Client: How does an antibody hold a surface where hydrophobic side chains and prolines lie among charged and polar groups? Burying the first kind tends to pay, while burying the second costs energy unless they find partners. My target is a DUF2288 domain-containing protein from Cyanobacteriota.

Its sequence is: MGNIHEQLLEELAEVEWSDLIPHAQRDALIVVSDSLNLIEVAEAIAGDRVAQVQNWIGEKLLEKPTQEQLSDWNSHPDNLFNTLIVQPFVLIQAVV

My starting antibody Fv is: VH: EVQLVQSGAEVKKPGASVKVSCKASGYSLFSYIMHWVRQAPGQGLEWIGGIGLLFGRTVYRRKFQGRVTMTADTSTSTVYMELSSLRSEDTAVYYCARYSNKADLDVWGQGTLVTVSS VL: DVQVTQSPSSLSASVGDRVTITCRSSQSLQYLYNLPFLSWYLHKPGKAPQLLIYEASNRASGVPDRFSGSGSGTDFTLTISSLQPEDFATYYCMQSRGSPSTFGQGTKVEIK

Co-folded model of the target and the binder:
């Protein structure tokens, strides 16, 4: 298997909210703070770095979408997110 | 190779509880979701619920809410399903299955027969 | 909850026959432009269920070409193009659009 970092870079994509809605419905989304590097987060989850990931969750840098966020995004289905899949989850980070 | 190996058959009386284990190998339990499905004799497959360790979330089908508890032990890569207040209609083969975002239930355990009889 | 209903409940067929099983959902399993949230499973007595088809039409790894799936919206079909002796089993569709996931009641395929 190749370098996980390189593979994640190739899989990183900009995705419209409208294409993410099914993953929200299946509770698969993880919202990543704009203060974190999306590739680094994906590597930590894929690498089973439990303490690091739990620390980010405790600091609210990784969260499930809130009802307010989902309502807002549903009203703007063409909003873009940087997206990475780390099975079974879909990591999203708002494009700034 | 991804594998799920379940605990052995159980015989229980009505009102008791049963705890079925599912040991995962070949992948990281922490970053995945495990579902539980059962099949009663002469019946189809029935989804019970699922557990994900990343956020510590469980989701149970409404009919099992209050009677089912799913837990996990990452140090042994094992997920547990406990069903309490057993009735004869809970007699079934219980399966664990790994959830995949695209492929749904892609890897299944071998099944655990739970028999509830007086 | 989204319900899925299979037809027929059982059928008898000979080796080499083309077999078709349908699955109908109470709600569309499609959302906007995404592939349908429908999967098909094979289940033999004493064995674990086996994933055959996901997203309505994609074969799972190692599944023979004779298995194919089609459909969209509320109507889906599993086809076995040339039935083999190892294909006698019960087949289930499952929707996973949301929680809870639900299975069809199953279709038992028996060899004549």

Consultant: Every structure and outcome I describe is a computed prediction, not a measurement. I call the antibody's residues heavy or light, and residues without a chain name are the target's. Numbering runs sequentially along each chain rather than by an antibody scheme. Each step is compared with the running best, initially your starting design.

Client: The first step pairs heavy S100K with light Y31N. Heavy Ser100 grazes Arg26 and Gln87, and light Tyr31 rests on Ile21 and Pro22.

Consultant: The pair ranks far worse, so the starting design stays. No reliable pose emerges from which to read new contacts. A lysine near Arg26 may be repelled, and asparagine may cover Pro22 poorly, but the two effects cannot be separated.

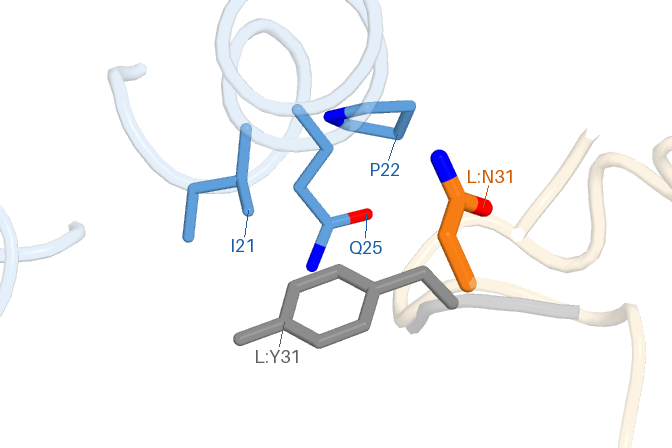
Light Y31N, overlaid on the earlier pose, with the old side chain gray, the new one orange and the target's Ile21, Pro22 and Gln25 blue. Only one of the repeated predictions is pictured each time, with dashes for its possible hydrogen bonds; the discussion ignores those that don't recur across predictions.

Client: What about heavy R57K with light N34M? Heavy Arg57 lies against Asp27 and Lys64, forming a salt bridge with the aspartate. Light Asn34 only brushes Asp19 and Pro22.

Consultant: This scores below the running best and is dropped. Its placement on the target is uncertain. Lysine keeps the charge with a different reach and shape, which might matter, but the methionine could equally be responsible.

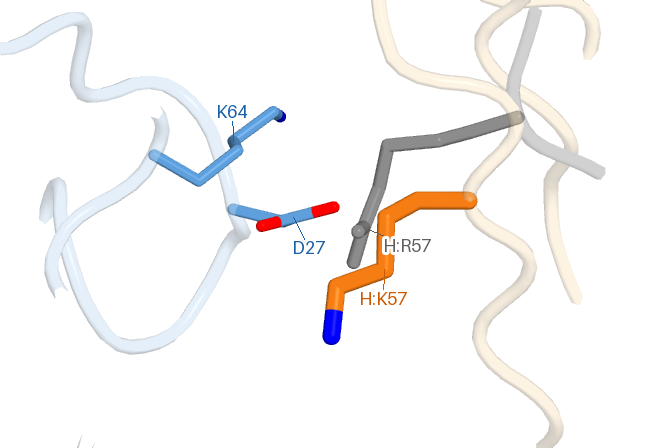
Heavy R57K beside the target's Asp27 and Lys64.

Client: Next come heavy S31F and I33L. Heavy Ser31 hydrogen-bonds to the backbone of Ile45, and heavy Ile33 touches Pro88 and Phe89.

Consultant: Together they rank better, and both are carried forward. Heavy Phe31 spreads across Ile45, Asp48, Arg49, Val50, Val53 and Phe89. Heavy Leu33 has no consistent contact, and heavy Phe30 and Leu54 both lose Val53. The likeliest explanation is that a ring covers this largely hydrophobic patch better than serine, though neither substitution is tried alone.

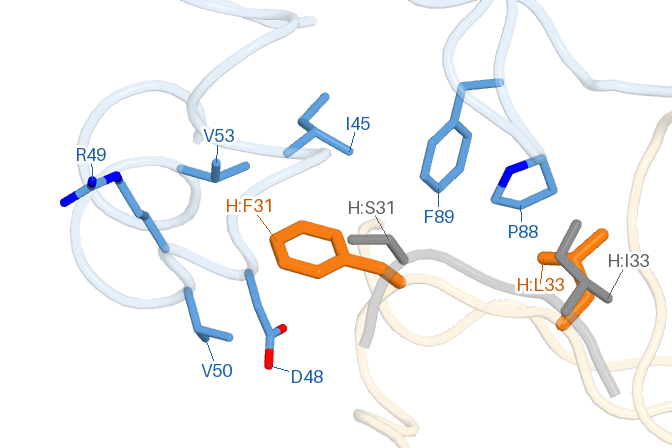
Heavy S31F and I33L among the target's Ile45, Val50, Val53, Pro88 and Phe89.

Client: Now take heavy N101D with light Y31L and F37Y. Heavy Asn101 hydrogen-bonds to Arg26 and Gln87 and touches Pro88. Light Tyr31 sits on Pro22, and light Phe37 on Pro22 and Arg26.

Consultant: The combination is expected to help and becomes the running best. Light Tyr37 lies against His23 and Arg26 and hydrogen-bonds to Arg26 and Gln87, while heavy Asp101 merely skims Gln87. Light Leu31 covers Pro22 and His23, light Leu32 gains Val15 and His23, and heavy Leu33 reaches Pro88. Heavy Ser28 loses its bond to Asp48, and heavy Phe31 loses Phe89. Plausibly the new hydroxyl takes over the asparagine's polar partners as the light loop settles closer, but the credit belongs to the set.

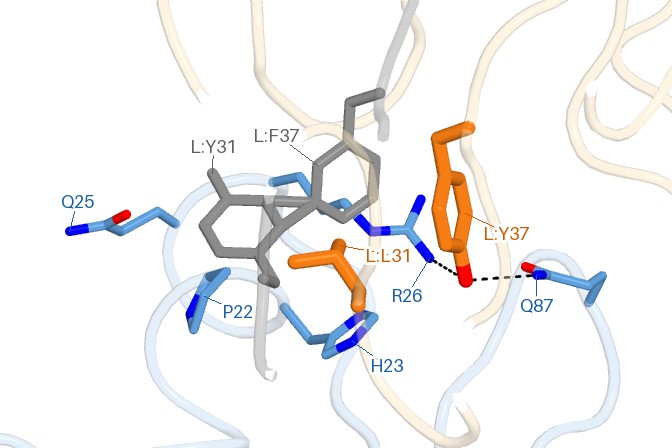
Light F37Y and Y31L near the target's Pro22, His23, Arg26 and Gln87.

Client: And light Y33N alone? Light Tyr33 hydrogen-bonds to the backbones of Glu11 and Thr83 and leans on Ala13 and Ile85.

Consultant: It scores far below the running best, so tyrosine stays. The asparagine makes no lasting contact. Although it can form hydrogen bonds, it is probably too short to reach those backbone groups, and it has no ring to cover the nonpolar neighbours.

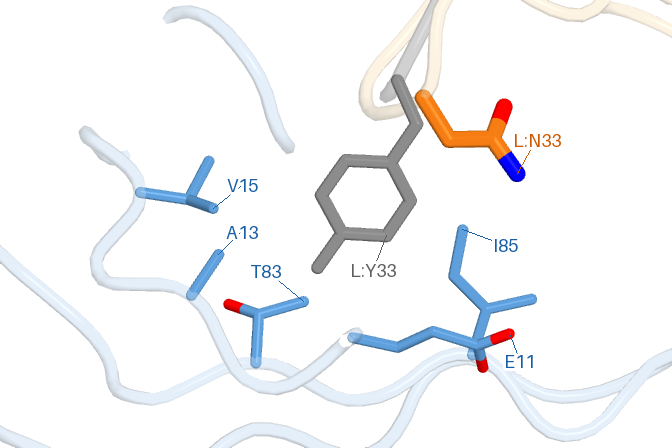
Light Y33N with the target's Glu11, Ala13, Thr83 and Ile85.

Client: How do heavy F30L, L54I and Y99I fare? Heavy Phe30 touches Val50 and Gln54, heavy Leu54 meets Ile57 and Phe89, and heavy Tyr99 rests on Pro88.

Consultant: They rank far worse and are discarded. The model cannot place this variant with confidence. All the replacements are hydrophobic, which suggests that size and shape matter at one or more of these positions.

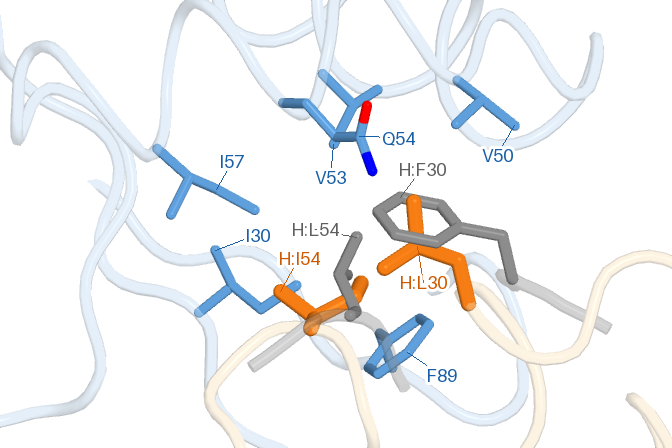
Heavy L54I and F30L near the target's Val50, Gln54, Ile57 and Phe89.

Client: What does heavy F55Q do? Heavy Phe55 nestles among Ile30, Ile57, Leu62, Glu63 and Lys64.

Consultant: That substitution is expected to hurt badly, and phenylalanine is retained. There is no dependable pose, but a polar amide is presumably a poor replacement for a ring among isoleucine and leucine side chains.

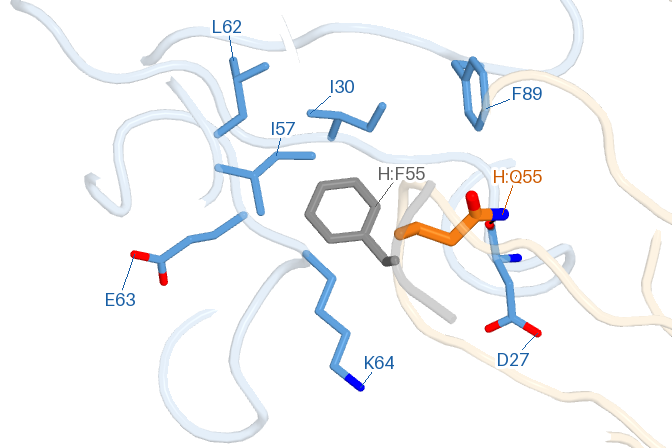
Heavy F55Q among the target's Ile30, Ile57, Leu62, Glu63 and Lys64.

Client: Consider light S99F, where the serine touches Arg26.

Consultant: It ranks about level with the running best and is not adopted. Phenylalanine also touches just Arg26, so the extra bulk seems to be tolerated without finding anything useful.

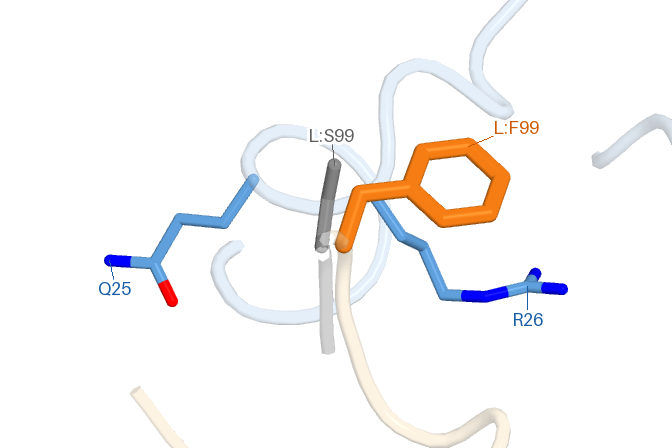
Light S99F beside the target's Gln25 and Arg26.

Client: What of heavy D104G? Heavy Asp104 has no regular contact with the target.

Consultant: This scores above the running best and is kept. Glycine makes no regular contact either, although heavy Phe31 regains Phe89. Local contacts do not explain the gain. Removing a charge or freeing the loop's backbone may act indirectly.

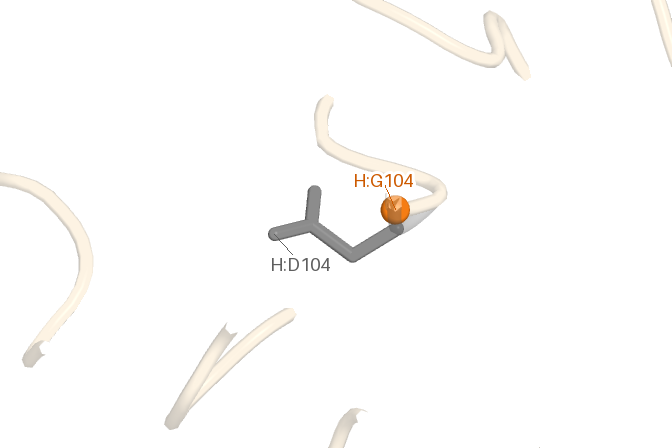
Heavy D104G, with no target residue close enough to be drawn.

Client: Then there is heavy G52N. Heavy Gly52 likewise has no consistent partner on the target.

Consultant: It ranks worse, so glycine remains. The asparagine hydrogen-bonds to Asp27 and its backbone, heavy Leu54 gains Ile30, and heavy Asp101 settles on Gln87. However, heavy Phe31 loses Phe89 and light Ser99 loses Arg26. Making room for a side chain may shift the interface at a cost the new bonds do not repay.

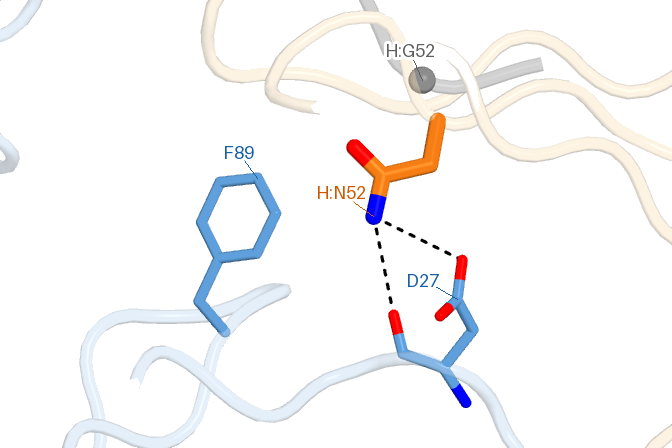
Heavy G52N near the target's Asp27 and Phe89.

Client: How about heavy S100G with D101E? Both old residues graze Gln87, and the serine also skims Pro88.

Consultant: The pair scores about the same, leaving the running best unchanged. The new residues make the same faint contacts, while light Ser99 loses Arg26. These side chains probably contribute little directly in this pose.

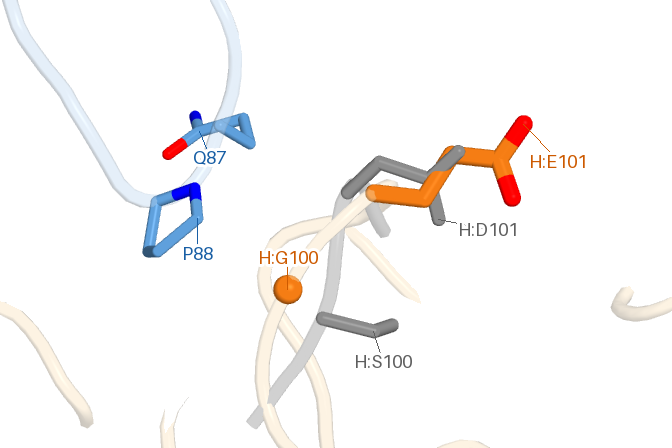
Heavy S100G and D101E beside the target's Gln87 and Pro88.

Client: Suppose heavy S28I comes with light R97Q. Heavy Ser28 only just reaches Asp48 and Val50, and light Arg97 brushes Pro22 and Arg26.

Consultant: That design ranks far worse and is set aside. Heavy Ile28 presses on Asp48, and light Gln97 makes a backbone hydrogen bond with Arg26. Light Leu32 trades Leu20 for Val90, light Leu31 loses His23, and heavy Phe31 loses Phe89. Covering a carboxylate with hydrocarbon may be costly, or losing the arginine may unsettle neighbouring loops.

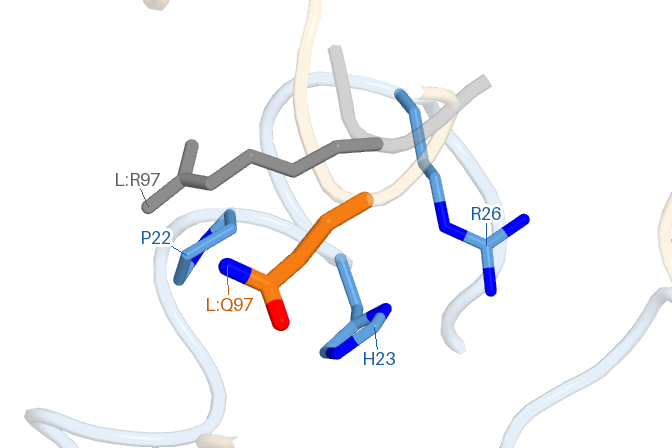
Light R97Q with the target's Pro22, His23 and Arg26.

Client: What if heavy R57S accompanies light S99F? Heavy Arg57 pairs with Asp27 but also lies close to the positive Lys64, and light Ser99 touches Arg26.

Consultant: They are expected to make little difference, and neither is kept. Heavy Ser57 hydrogen-bonds to Lys64, and light Phe99 stays on Arg26. Heavy Asp101 closes on Gln87, and light Leu32 adds a backbone hydrogen bond with His23. The salt bridge appears dispensable here, perhaps because repulsion from Lys64 offsets its value.

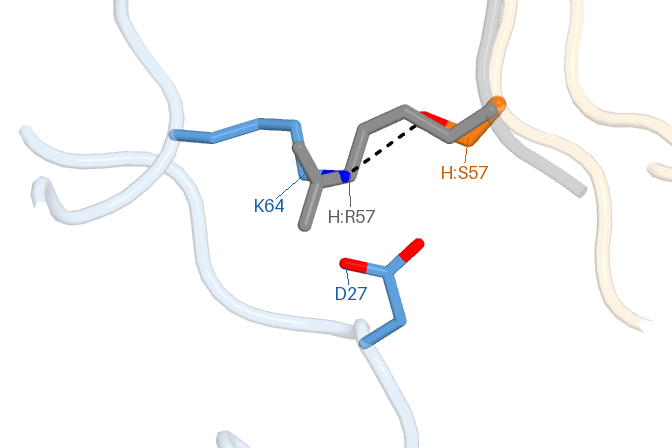
Heavy R57S next to the target's Asp27 and Lys64.

Client: Take heavy L33I, F55Y and D101S together. Heavy Leu33 touches Pro88, heavy Phe55 sits among Ile30, Ile57, Leu62, Glu63 and Lys64, and heavy Asp101 grazes Gln87.

Consultant: They score far below the running best and are dropped. Heavy Ile33 and Ser101 keep their predecessors' contacts, but heavy Tyr55 loses Ile57 and Leu62. Among other shifts, heavy Arg57 leaves Lys64. I suspect the hydroxyl is unwelcome in that hydrophobic patch, which agrees with the glutamine result, though this step does not isolate it.

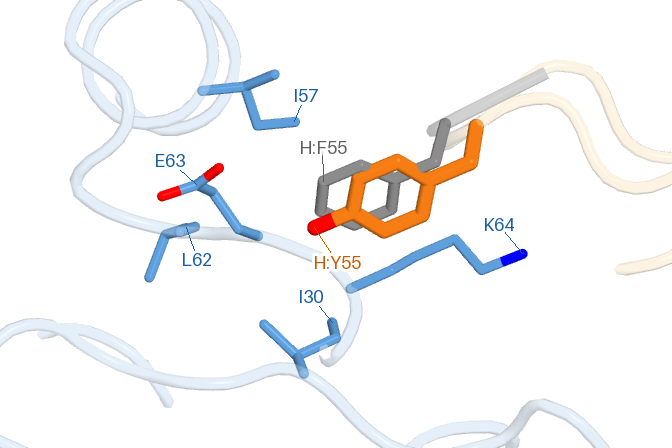
Heavy F55Y among the target's Ile30, Ile57, Leu62, Glu63 and Lys64.

Client: And heavy F31L with light L31Y? Heavy Phe31 spans Ile45, Asp48, Arg49, Val50, Val53 and Phe89, while light Leu31 covers Pro22 and His23.

Consultant: This is expected to hurt greatly, so both old residues stay. Heavy Leu31 retains only Asp48 and Val50. Light Tyr31 touches Asp19 and His23, and light Leu32 loses Leu20 and His23. Leucine probably underfills the ring's space, while tyrosine may displace the light loop.

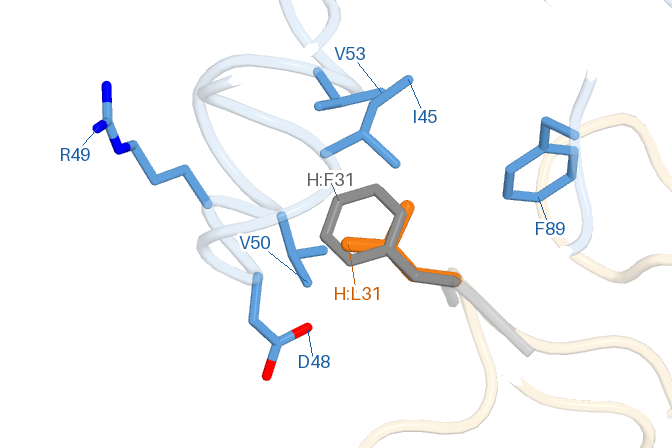
Heavy F31L with the target's Ile45, Asp48, Arg49, Val50, Val53 and Phe89.

Client: What happens when heavy G52N and D101E join light S99F? Heavy Gly52 has no settled contact, heavy Asp101 skims Gln87, and light Ser99 meets Arg26.

Consultant: The set ranks worse and is not carried forward. Heavy Asn52 brushes Phe89, heavy Glu101 skims Gln87, and light Phe99 touches Arg26 and Asp27. Light Leu32 gains a backbone bond with His23 but loses Leu20. Asparagine is the likeliest cause, since it is unfavorable alone and the other substitutions appear in neutral steps.

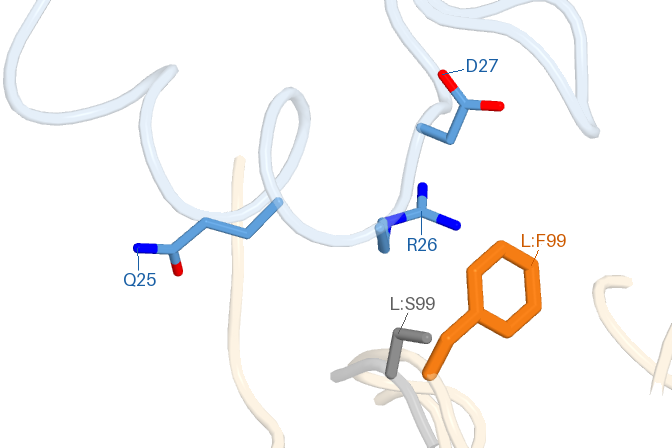
Light S99F near the target's Gln25, Arg26 and Asp27.

Client: How does heavy R57Y with light S96E compare? Heavy Arg57 has its salt bridge to Asp27 beside Lys64, and light Ser96 lightly touches Arg26.

Consultant: It scores below the running best, which stands. Heavy Tyr57 rests on Asp27 without a charge pair, and light Glu96 makes a backbone hydrogen bond with Arg26 but no salt bridge. Some contacts appear elsewhere, including heavy Phe30 on Val53, yet light Tyr33 loses its bond to Glu11 and light Ser99 leaves Arg26. Those losses may outweigh the gains, and either substitution could cause them.

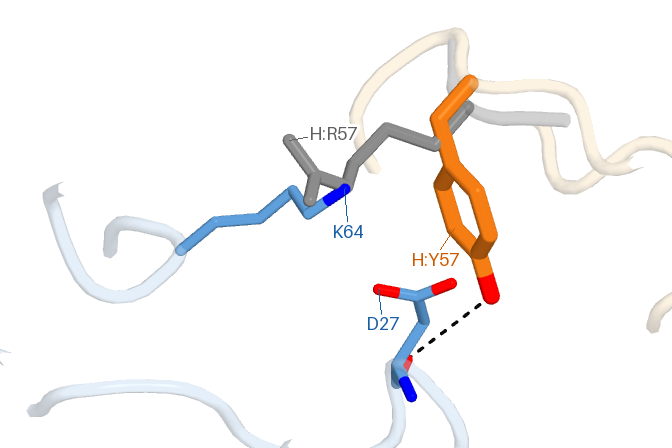
Heavy R57Y beside the target's Asp27 and Lys64.

Client: Which design comes out best overall?

Consultant: The one carrying heavy S31F, I33L, N101D and D104G with light Y31L and F37Y. It ranks far better than the start, and its interface is confidently predicted.

Its sequence is: VH: EVQLVQSGAEVKKPGASVKVSCKASGYSLFFYLMHWVRQAPGQGLEWIGGIGLLFGRTVYRRKFQGRVTMTADTSTSTVYMELSSLRSEDTAVYYCARYSDKAGLDVWGQGTLVTVSS VL: DVQVTQSPSSLSASVGDRVTITCRSSQSLQLLYNLPYLSWYLHKPGKAPQLLIYEASNRASGVPDRFSGSGSGTDFTLTISSLQPEDFATYYCMQSRGSPSTFGQGTKVEIK

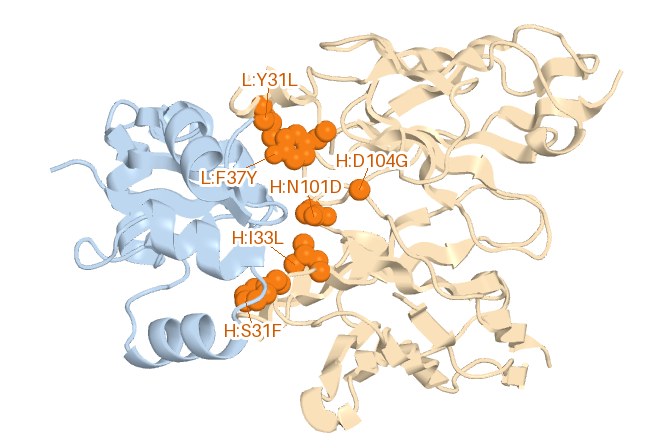
The whole final complex, with the target pale blue, the binder pale orange and side chains that differ from the start as orange spheres.

Client: So what does this target want from a binder?

Consultant: The predictions favor aromatic rings matched to their surroundings. Phenylalanine suits heavy 31, over Ile45, Val50, Val53 and Phe89, and heavy 55, against Ile30, Ile57 and Leu62. Tyrosine suits places that also offer hydrogen bonds: light 33, by the Glu11 and Thr83 backbones, and light 37, by Arg26 and Gln87. Single substitutions support heavy Phe55 and light Tyr33, whereas the other two rest on combined steps.

Around them, the favored design keeps heavy Phe30 and Leu54 on the hydrophobic surface, heavy Leu33 and Tyr99 on Pro88, and light Leu31 and Leu32 around His23. Glycine is preferred to asparagine at heavy 52 and to aspartate at heavy 104. Light 99 and heavy 100 and 101 allow some variation, as does heavy 57, where serine appears acceptable.

The predictions argue against polar groups at heavy 55, against shrinking light 33 or, less certainly, heavy 31, and against adding contacts at the edge of the site at the expense of the packing at its centre.